Variants of a minibinder against the transcriptional repressor NrdR

The target is the archaeal transcriptional repressor NrdR, modeled with this sequence: MQCPYCDSQSSKVIDSRDTGGNVRRRRECSECERRFTTYETAEKLDIKIIKSDGTEEQFDENKIIEGVTRAAEKTSLTDSEIEEVVDEAKKSVRGEKEIRSKEIGEAVKKALKKRDEVAYMRFASVYDSFDDAESFLREAEQLQKN

The starting minibinder is: SKLIRKALVKELIRVVRLLVKTLRIIKAMGPGAQKLKKRVYKKFQKIIYKLLVKIQEAKQKEKKEEEAEEAAHQ

This is the structural model for those sequences.
Amino acid sequence: MQCPYCDSQSSKVIDSRDTGGNVRRRRECSECERRFTTYETAEKLDIKIIKSDGTEEQFDENKIIEGVTRAAEKTSLTDSEIEEVVDEAKKSVRGEKEIRSKEIGEAVKKALKKRDEVAYMRFASVYDSFDDAESFLREAEQLQKN
Amino acid sequence: SKLIRKALVKELIRVVRLLVKTLRIIKAMGPGAQKLKKRVYKKFQKIIYKLLVKIQEAKQKEKKEEEAEEAAHQ
């Protein structure tokens, strides 16, 4: 965590306190020795998901975790990399009030493709309705290129 | 080996091309074929998923073979 008074990235926690939904931490910079306060809160994304049939549901990151974990089975992806995929997808939609379900699926696919193209294809095969099967064909042809 | 993986990828491409062609035929049947579309999608999805698992297994086996070959030259 960067010190607000200098450029140091090194600090230590000297006190922690639960303050009604937040954790308040007192930190001391390892270089300039100045003290500062940080607040931590649990992230819950309050996003409405609009499905293709027009129905609505609340964003649930656990559904994303489950889907990514299944796509990553028998791959070389680590638990840390799975967590990164989920975090990147959440970051891409953070701040939105409502999104289409396709938008979150695209965010997950984008994050998977950077890490494991086969895991990406496995995810796409389950979570796409093949409404764009020609795009899926282009991705399969890309696998041929190594 | 690489030959096994490449053969599996070719089969994946063949199956996906067949899916694209089949979905075009179903689309030409009009909006009343939506239930048929979903049944076809589900059957192809199962086949494609199995192929993708086999491709990943072949990639892992290739990697193990390459690592063993490199170790033998040290």

All structures and outcomes here are computed rather than measured, so every effect on binding is a prediction.

The first design carries R5T+K10S in the binder's first helix, where R5 grazes target N146 and K10 grazes target Q144. Under this pair, the interface is predicted to become neither stronger nor weaker. T5 has no lasting partner and S10 still grazes Q144, while binder K59 settles against target V118. The original side chains probably contribute little. The starting sequence remains the working design, to which each mutation is applied and which changes only after a predicted gain.

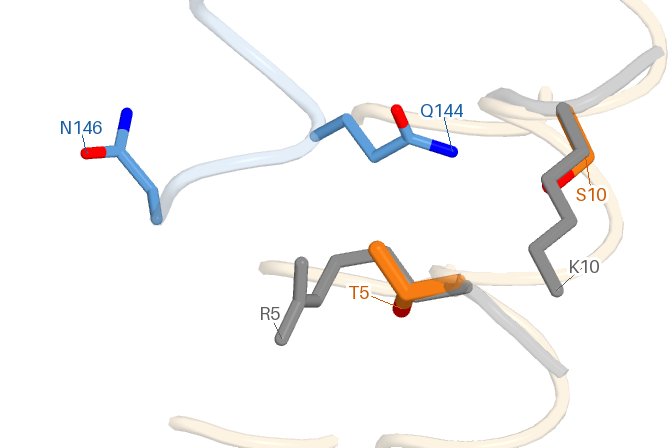
R5T+K10S near target Q144 and N146, with old side chains in gray, new ones in orange and target residues in blue. Dashes in these pictures mark polar contacts in a single prediction; the text follows the consensus of the predictions, so the two can differ.

Q60S, in the second helix, shortens a glutamine that hydrogen-bonds to the backbone of K74 in a target loop. If tested, it should come out level with the working design. Serine only brushes K74, which suggests that the hydrogen bond is dispensable.

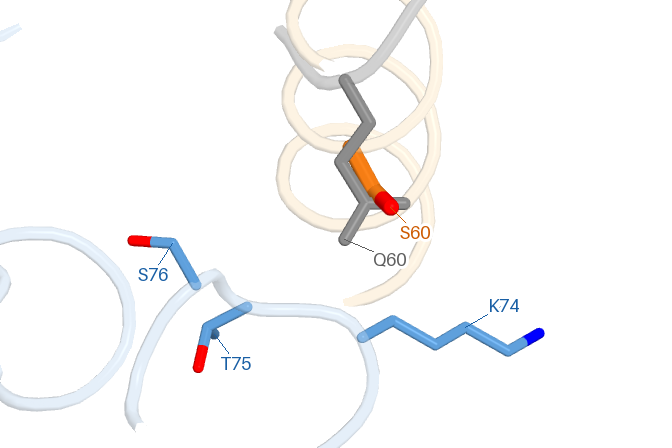
Q60S beside target K74, T75 and S76.

K10L puts a hydrophobic residue in place of the lysine that skims target Q144. The K10L variant brings no predicted gain or loss. Leucine meets Q144 just as lightly and seems to find little surface to bury. Binder Q56 picks up hydrogen bonds to target R122 and the A71 backbone, without evident benefit.

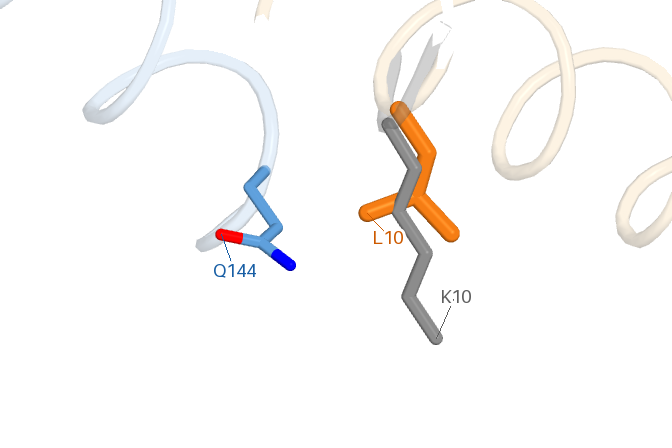
K10L beside target Q144.

Y49D replaces a second-helix tyrosine that hydrogen-bonds to target R122 and rests against both R122 and V126. With Y49D in place, the binder is predicted to outperform the working design. D49 forms a salt bridge with R122, which also gains contact with binder V53 and a hydrogen bond from binder Q56. Q56 bonds to the target A71 backbone too, while binder Q45 loses its bond to the target S125 backbone. A negative charge probably suits the arginine well enough to outweigh the loss of the ring. Y49D is carried forward.

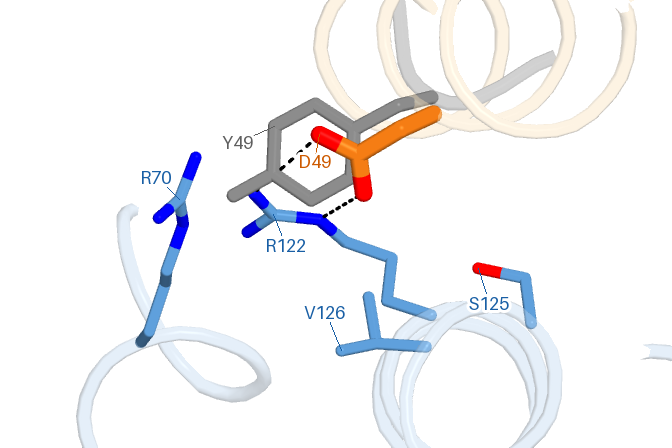
Y49D with target R70, R122, S125 and V126.

R24K exchanges the first-helix arginine that forms a salt bridge with target E134. The predicted status of R24K is affinity retained from the working design. Lysine preserves the bridge, so either positive side chain appears to serve. Elsewhere, binder Q60 loses its bond to the target K74 backbone.

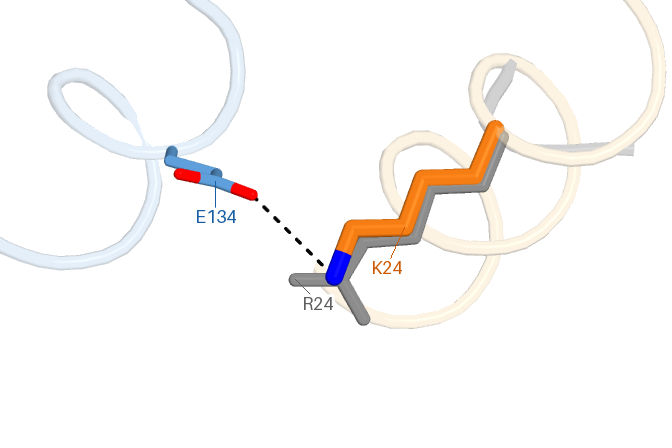
R24K opposite target E134.

K10R changes the lysine at the edge of target Q144 while keeping its charge. Put simply, K10R is expected to leave the binder sticking much as before. Arginine also makes only glancing contact, consistent with a peripheral position. A new hydrogen bond from binder Y41 to the target S129 backbone makes no apparent difference.

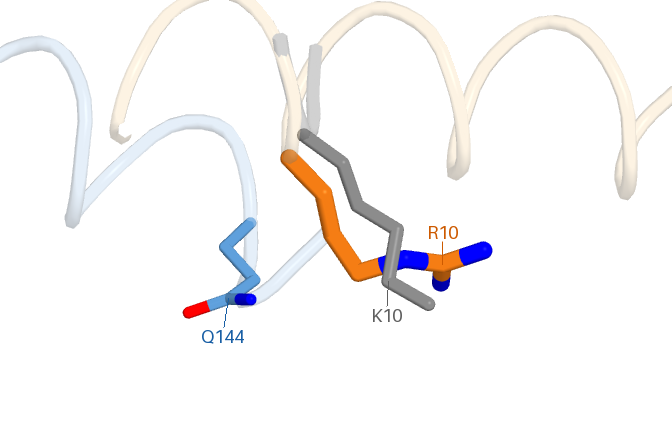
K10R beside target Q144.

I13S puts a small polar residue in the first helix, where isoleucine nestles against A140, E141 and Q144 of a target helix. Under I13S, the modeled interface becomes far weaker. Serine scarcely reaches those residues or target L137, and across the site binder V53 and Q60 lose contact with target R122 and T75, respectively. The likely cause is the loss of nonpolar bulk that fills the space between the helices. I13 stays.

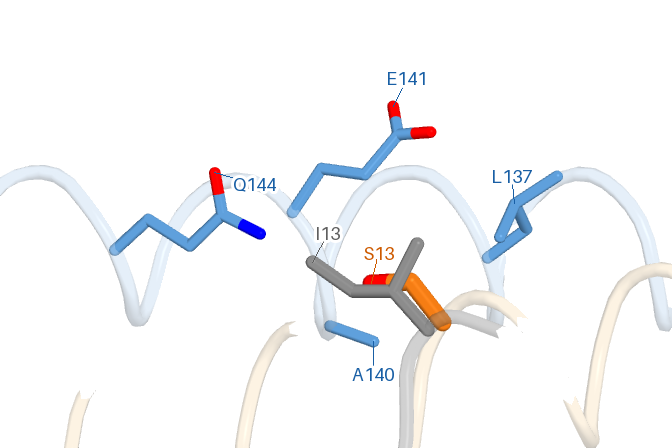
I13S with target L137, A140, E141 and Q144.

Q60W introduces a large aromatic ring where glutamine now lies against target K74 and T75 and bonds to the K74 backbone. If tested, it should finish even with the working design. Tryptophan finds no stable contact, again implying that the glutamine's interactions are worth little.

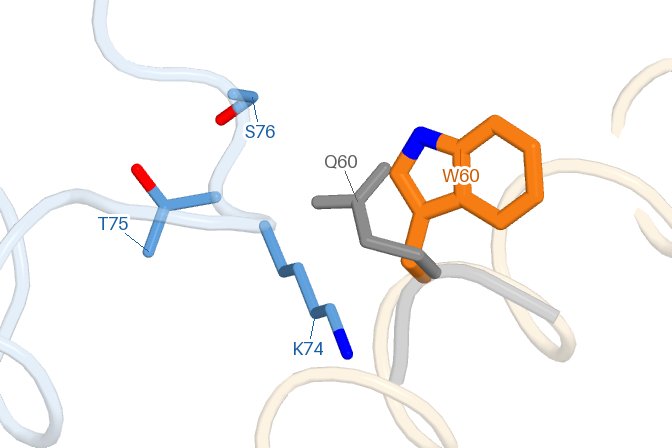
Q60W beside target K74, T75 and S76.

R5K alters an arginine that, in the working design, hydrogen-bonds to the backbone of target N146. For the R5K variant, the prediction is no gain and no loss. Lysine only skims N146, and binder Q56 loses its bonds to target A71 and R122. A bond to the very end of the target chain may be too exposed to matter.

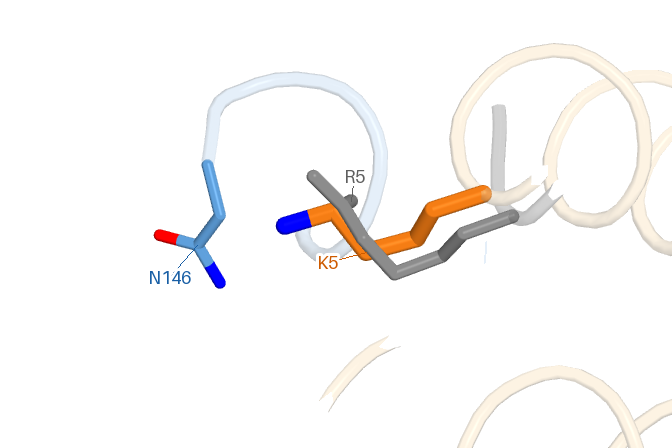
R5K beside target N146.

E57L removes the charge from a second-helix glutamate that lies along target K74 and forms a salt bridge with it. With E57L in place, the binder is expected to match the working design. Leucine still leans on K74, although binder Q60 slips off target T75. Contact with the lysine's hydrocarbon stem may be as useful as an ion pair that competes with water.

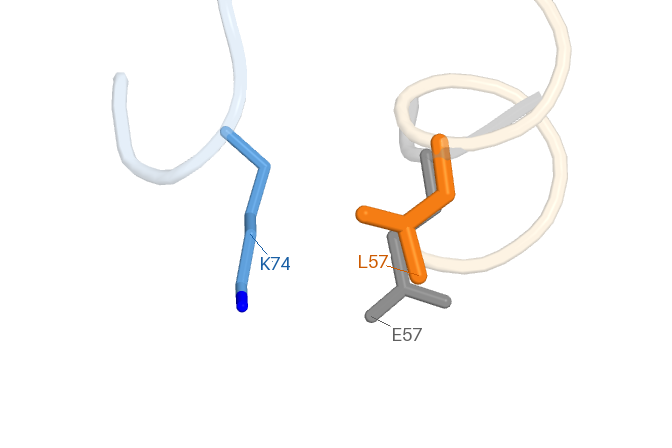
E57L beside target K74.

Q60M substitutes a flexible, nonpolar chain for the glutamine that touches target T75 and bonds to the K74 backbone. The computed status of Q60M is affinity essentially unchanged. Methionine lies against target S76 instead, binder V53 reaches target K74, and binder Q56 loses its bond to target R122. These small exchanges may cancel.

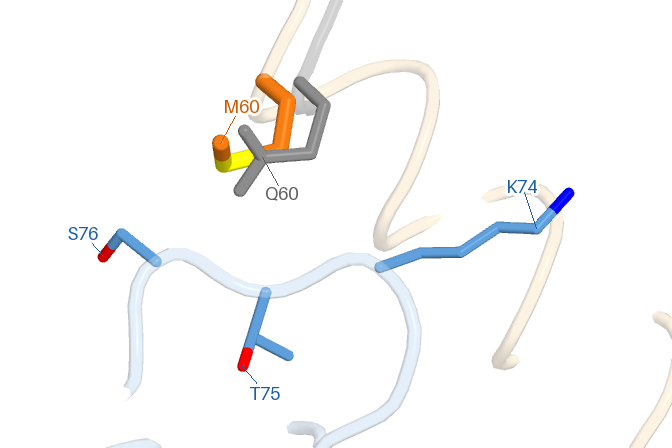
Q60M beside target K74, T75 and S76.

Q56G+Q60L changes glutamines a turn apart on the second helix. Q56 touches target T75 and V118 and bonds to R122 and the A71 backbone, while Q60 engages target K74 and T75. Put simply, the pair is predicted to make the binder stick more tightly. G56 only brushes K74 and V118, L60 rests on target T75 and S76, and binder L52 loses contact with V118. Removing one side chain might let the leucine fit the loop better, but the contacts do not clearly explain the gain, and neither mutation is tried alone. Both join Y49D in the working design.

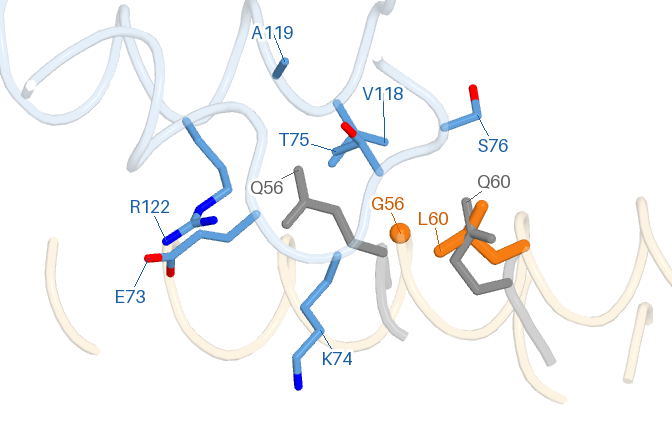
Q56G+Q60L with target K74, T75, S76, V118 and R122.

L52V shortens a second-helix leucine seated against M121 and R122 of a target helix. Under L52V, the interface is predicted to weaken. Valine keeps both neighbors and adds target V118, while binder V20 loses contact with target L137. Having more neighbors need not mean a closer fit: the shorter, beta-branched valine probably fills the space less well, and it is less favorable in a helix. L52 is retained.

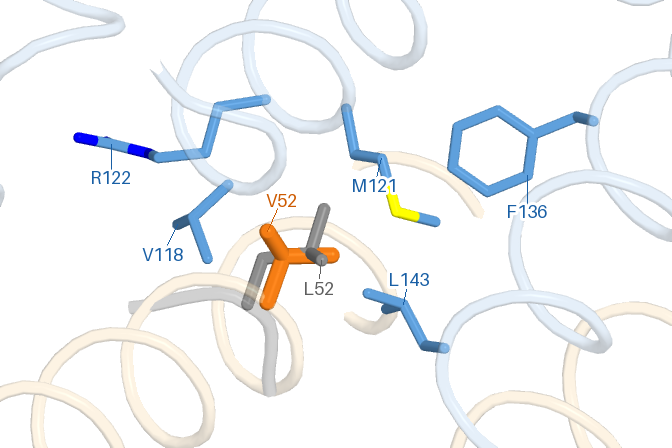
L52V with target V118, M121, R122, F136 and L143.

K59D reverses the charge of a second-helix lysine that just reaches target V118. If tested, it should come out level with the working design. Aspartate is equally marginal, so charge seems unimportant here. Elsewhere, binder R5 gains a bond to the target L143 backbone and binder V20 parts from target L137.

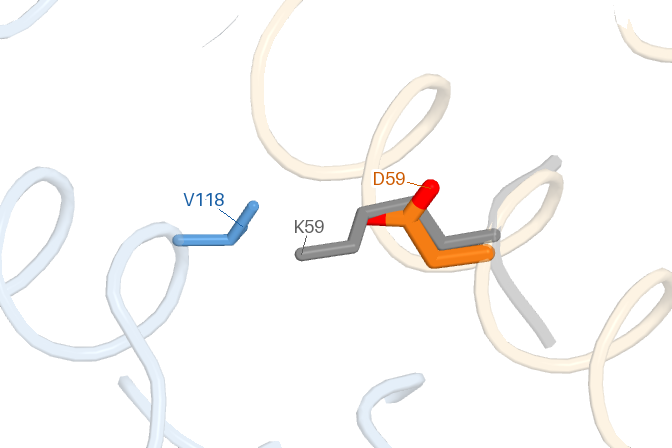
K59D beside target V118.

R17W+L52T alters both helices. R17 lies on target L137 and forms a salt bridge with E141, while L52 sits against target M121 and R122. The R17W+L52T variant is one to drop, with far worse predicted binding. The binder shifts on the target. W17 meets target E134, L137 and R138 and hydrogen-bonds to E141, while T52 meets target K74, T75 and V118 and bonds to R122. Binder L12 and I13 now touch target M121, and binder V16 touches target S125, as binder V9, L12 and V20 lose target L143, A140 and E134, respectively. Losing the salt bridge, the leucine's bulk or both may unseat the binder, but the effects cannot be separated.

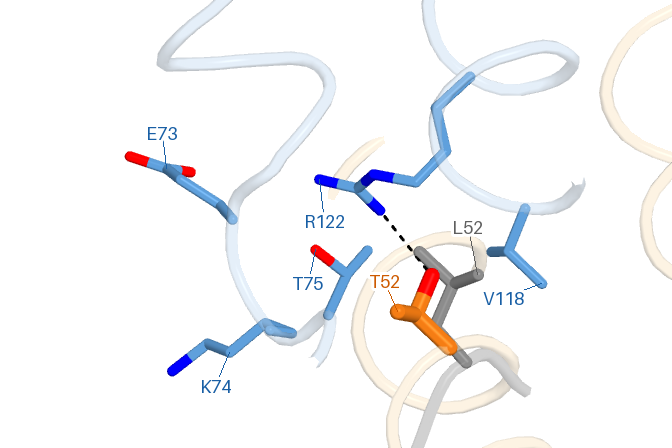
L52T with target E73, K74, T75, V118 and R122, the old binder superimposed on the new pose.

Y41K replaces a second-helix tyrosine that rests on target loop residues S129 and F130 and bonds to the target S125 backbone. With Y41K in place, the binder is predicted to surpass the working design. Lysine keeps the loop contacts, bonds to the S129 backbone and forms a salt bridge with target D131. The charge pairing is plausible, but the gain could instead come from relieving the loop of a bulky ring. Y41K is carried forward.

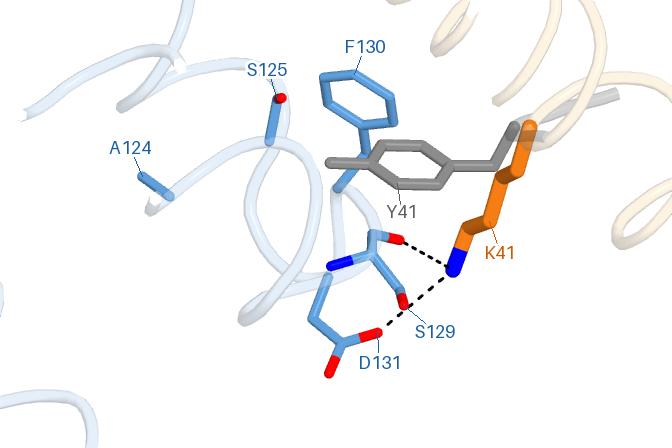
Y41K with target S125, S129, F130 and D131.

V16I enlarges a first-helix valine in contact with target F136 and L137. The predicted status of V16I is affinity retained. Isoleucine touches the same residues, so this hydrophobic patch appears to accept the extra carbon without rewarding it.

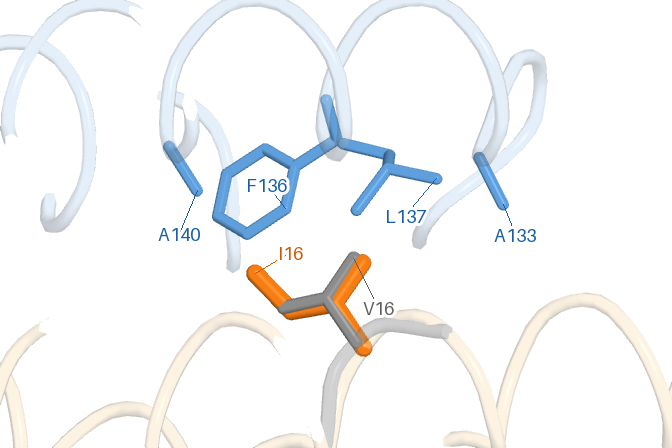
V16I with target A133, F136, L137 and A140.

K41V+Q45Y changes the lysine that engages target S129, F130 and D131, together with a glutamine lying against target S125 and F130. Put simply, the pair is expected to leave the binder holding on just as before. V41 loses the salt bridge and hydrogen bond and only grazes the loop, while Y45 keeps the glutamine's neighbors and adds target V126. Either the ring compensates or the lysine's bonds matter little.

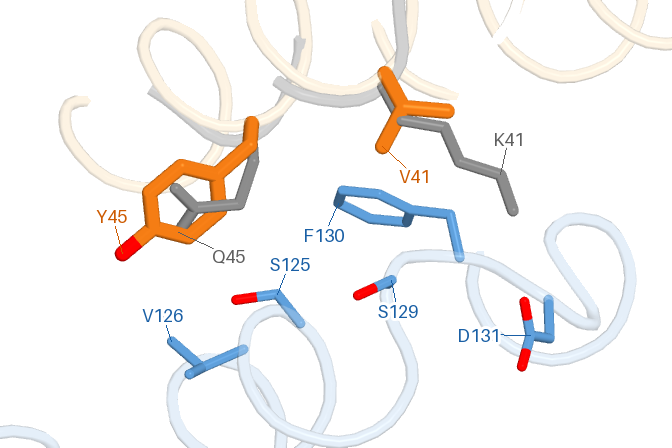
K41V+Q45Y with target S125, V126, S129, F130 and D131.

K41I changes only the lysine, with its salt bridge to target D131 and its bond to the S129 backbone. Under K41I, the modeled interface becomes neither stronger nor weaker. Isoleucine simply rests on S129, while binder Q45 trades its packing against target S125 for hydrogen bonds to S129 and the S125 backbone. The salt bridge thus looks dispensable, and the earlier gain may owe more to removing tyrosine than to adding lysine. K41 stays.

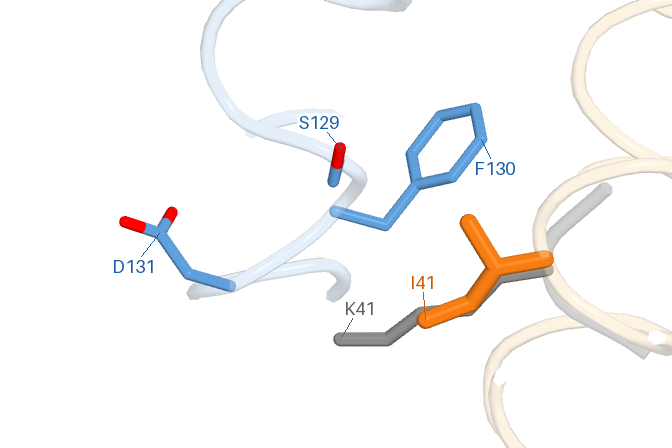
K41I with target S129, F130 and D131.

The best design overall carries Y41K+Y49D+Q56G+Q60L. Its interface is modeled with confidence, and it is predicted to bind far better than the start. Its sequence is: SKLIRKALVKELIRVVRLLVKTLRIIKAMGPGAQKLKKRVKKKFQKIIDKLLVKIGEAKLKEKKEEEAEEAAHQ

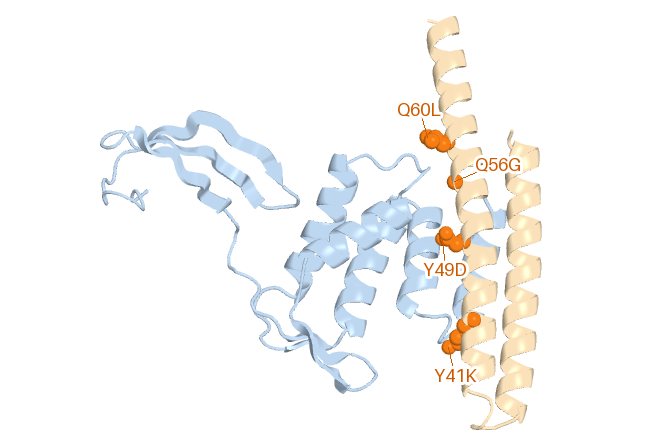
The whole final complex, with the target in pale blue, the binder in pale orange and side chains that differ from the start as orange spheres.

Against NrdR, the predictions favor a hydrophobic core shared between the binder's helices. I13 needs nonpolar bulk against target A140, E141 and Q144, and position 52 prefers leucine to valine against target M121 and R122. Valine or isoleucine serves at position 16, facing target F136 and L137. Binder V9, L12, L19, V20 and I48 complete this surface in the models, though none is varied.

Around that core, the predictions favor aspartate at position 49 opposite target R122, lysine or isoleucine over tyrosine at 41, and glycine at 56 together with leucine at 60 beside the target loop from K74 to S76. Either arginine or lysine at 24 pairs with target E134, and binder positions 5, 10, 57 and 59 tolerate the substitutions tried. The changes to avoid are a small polar residue at 13, a shorter branched one at 52, and the combination of tryptophan at 17 with threonine at 52.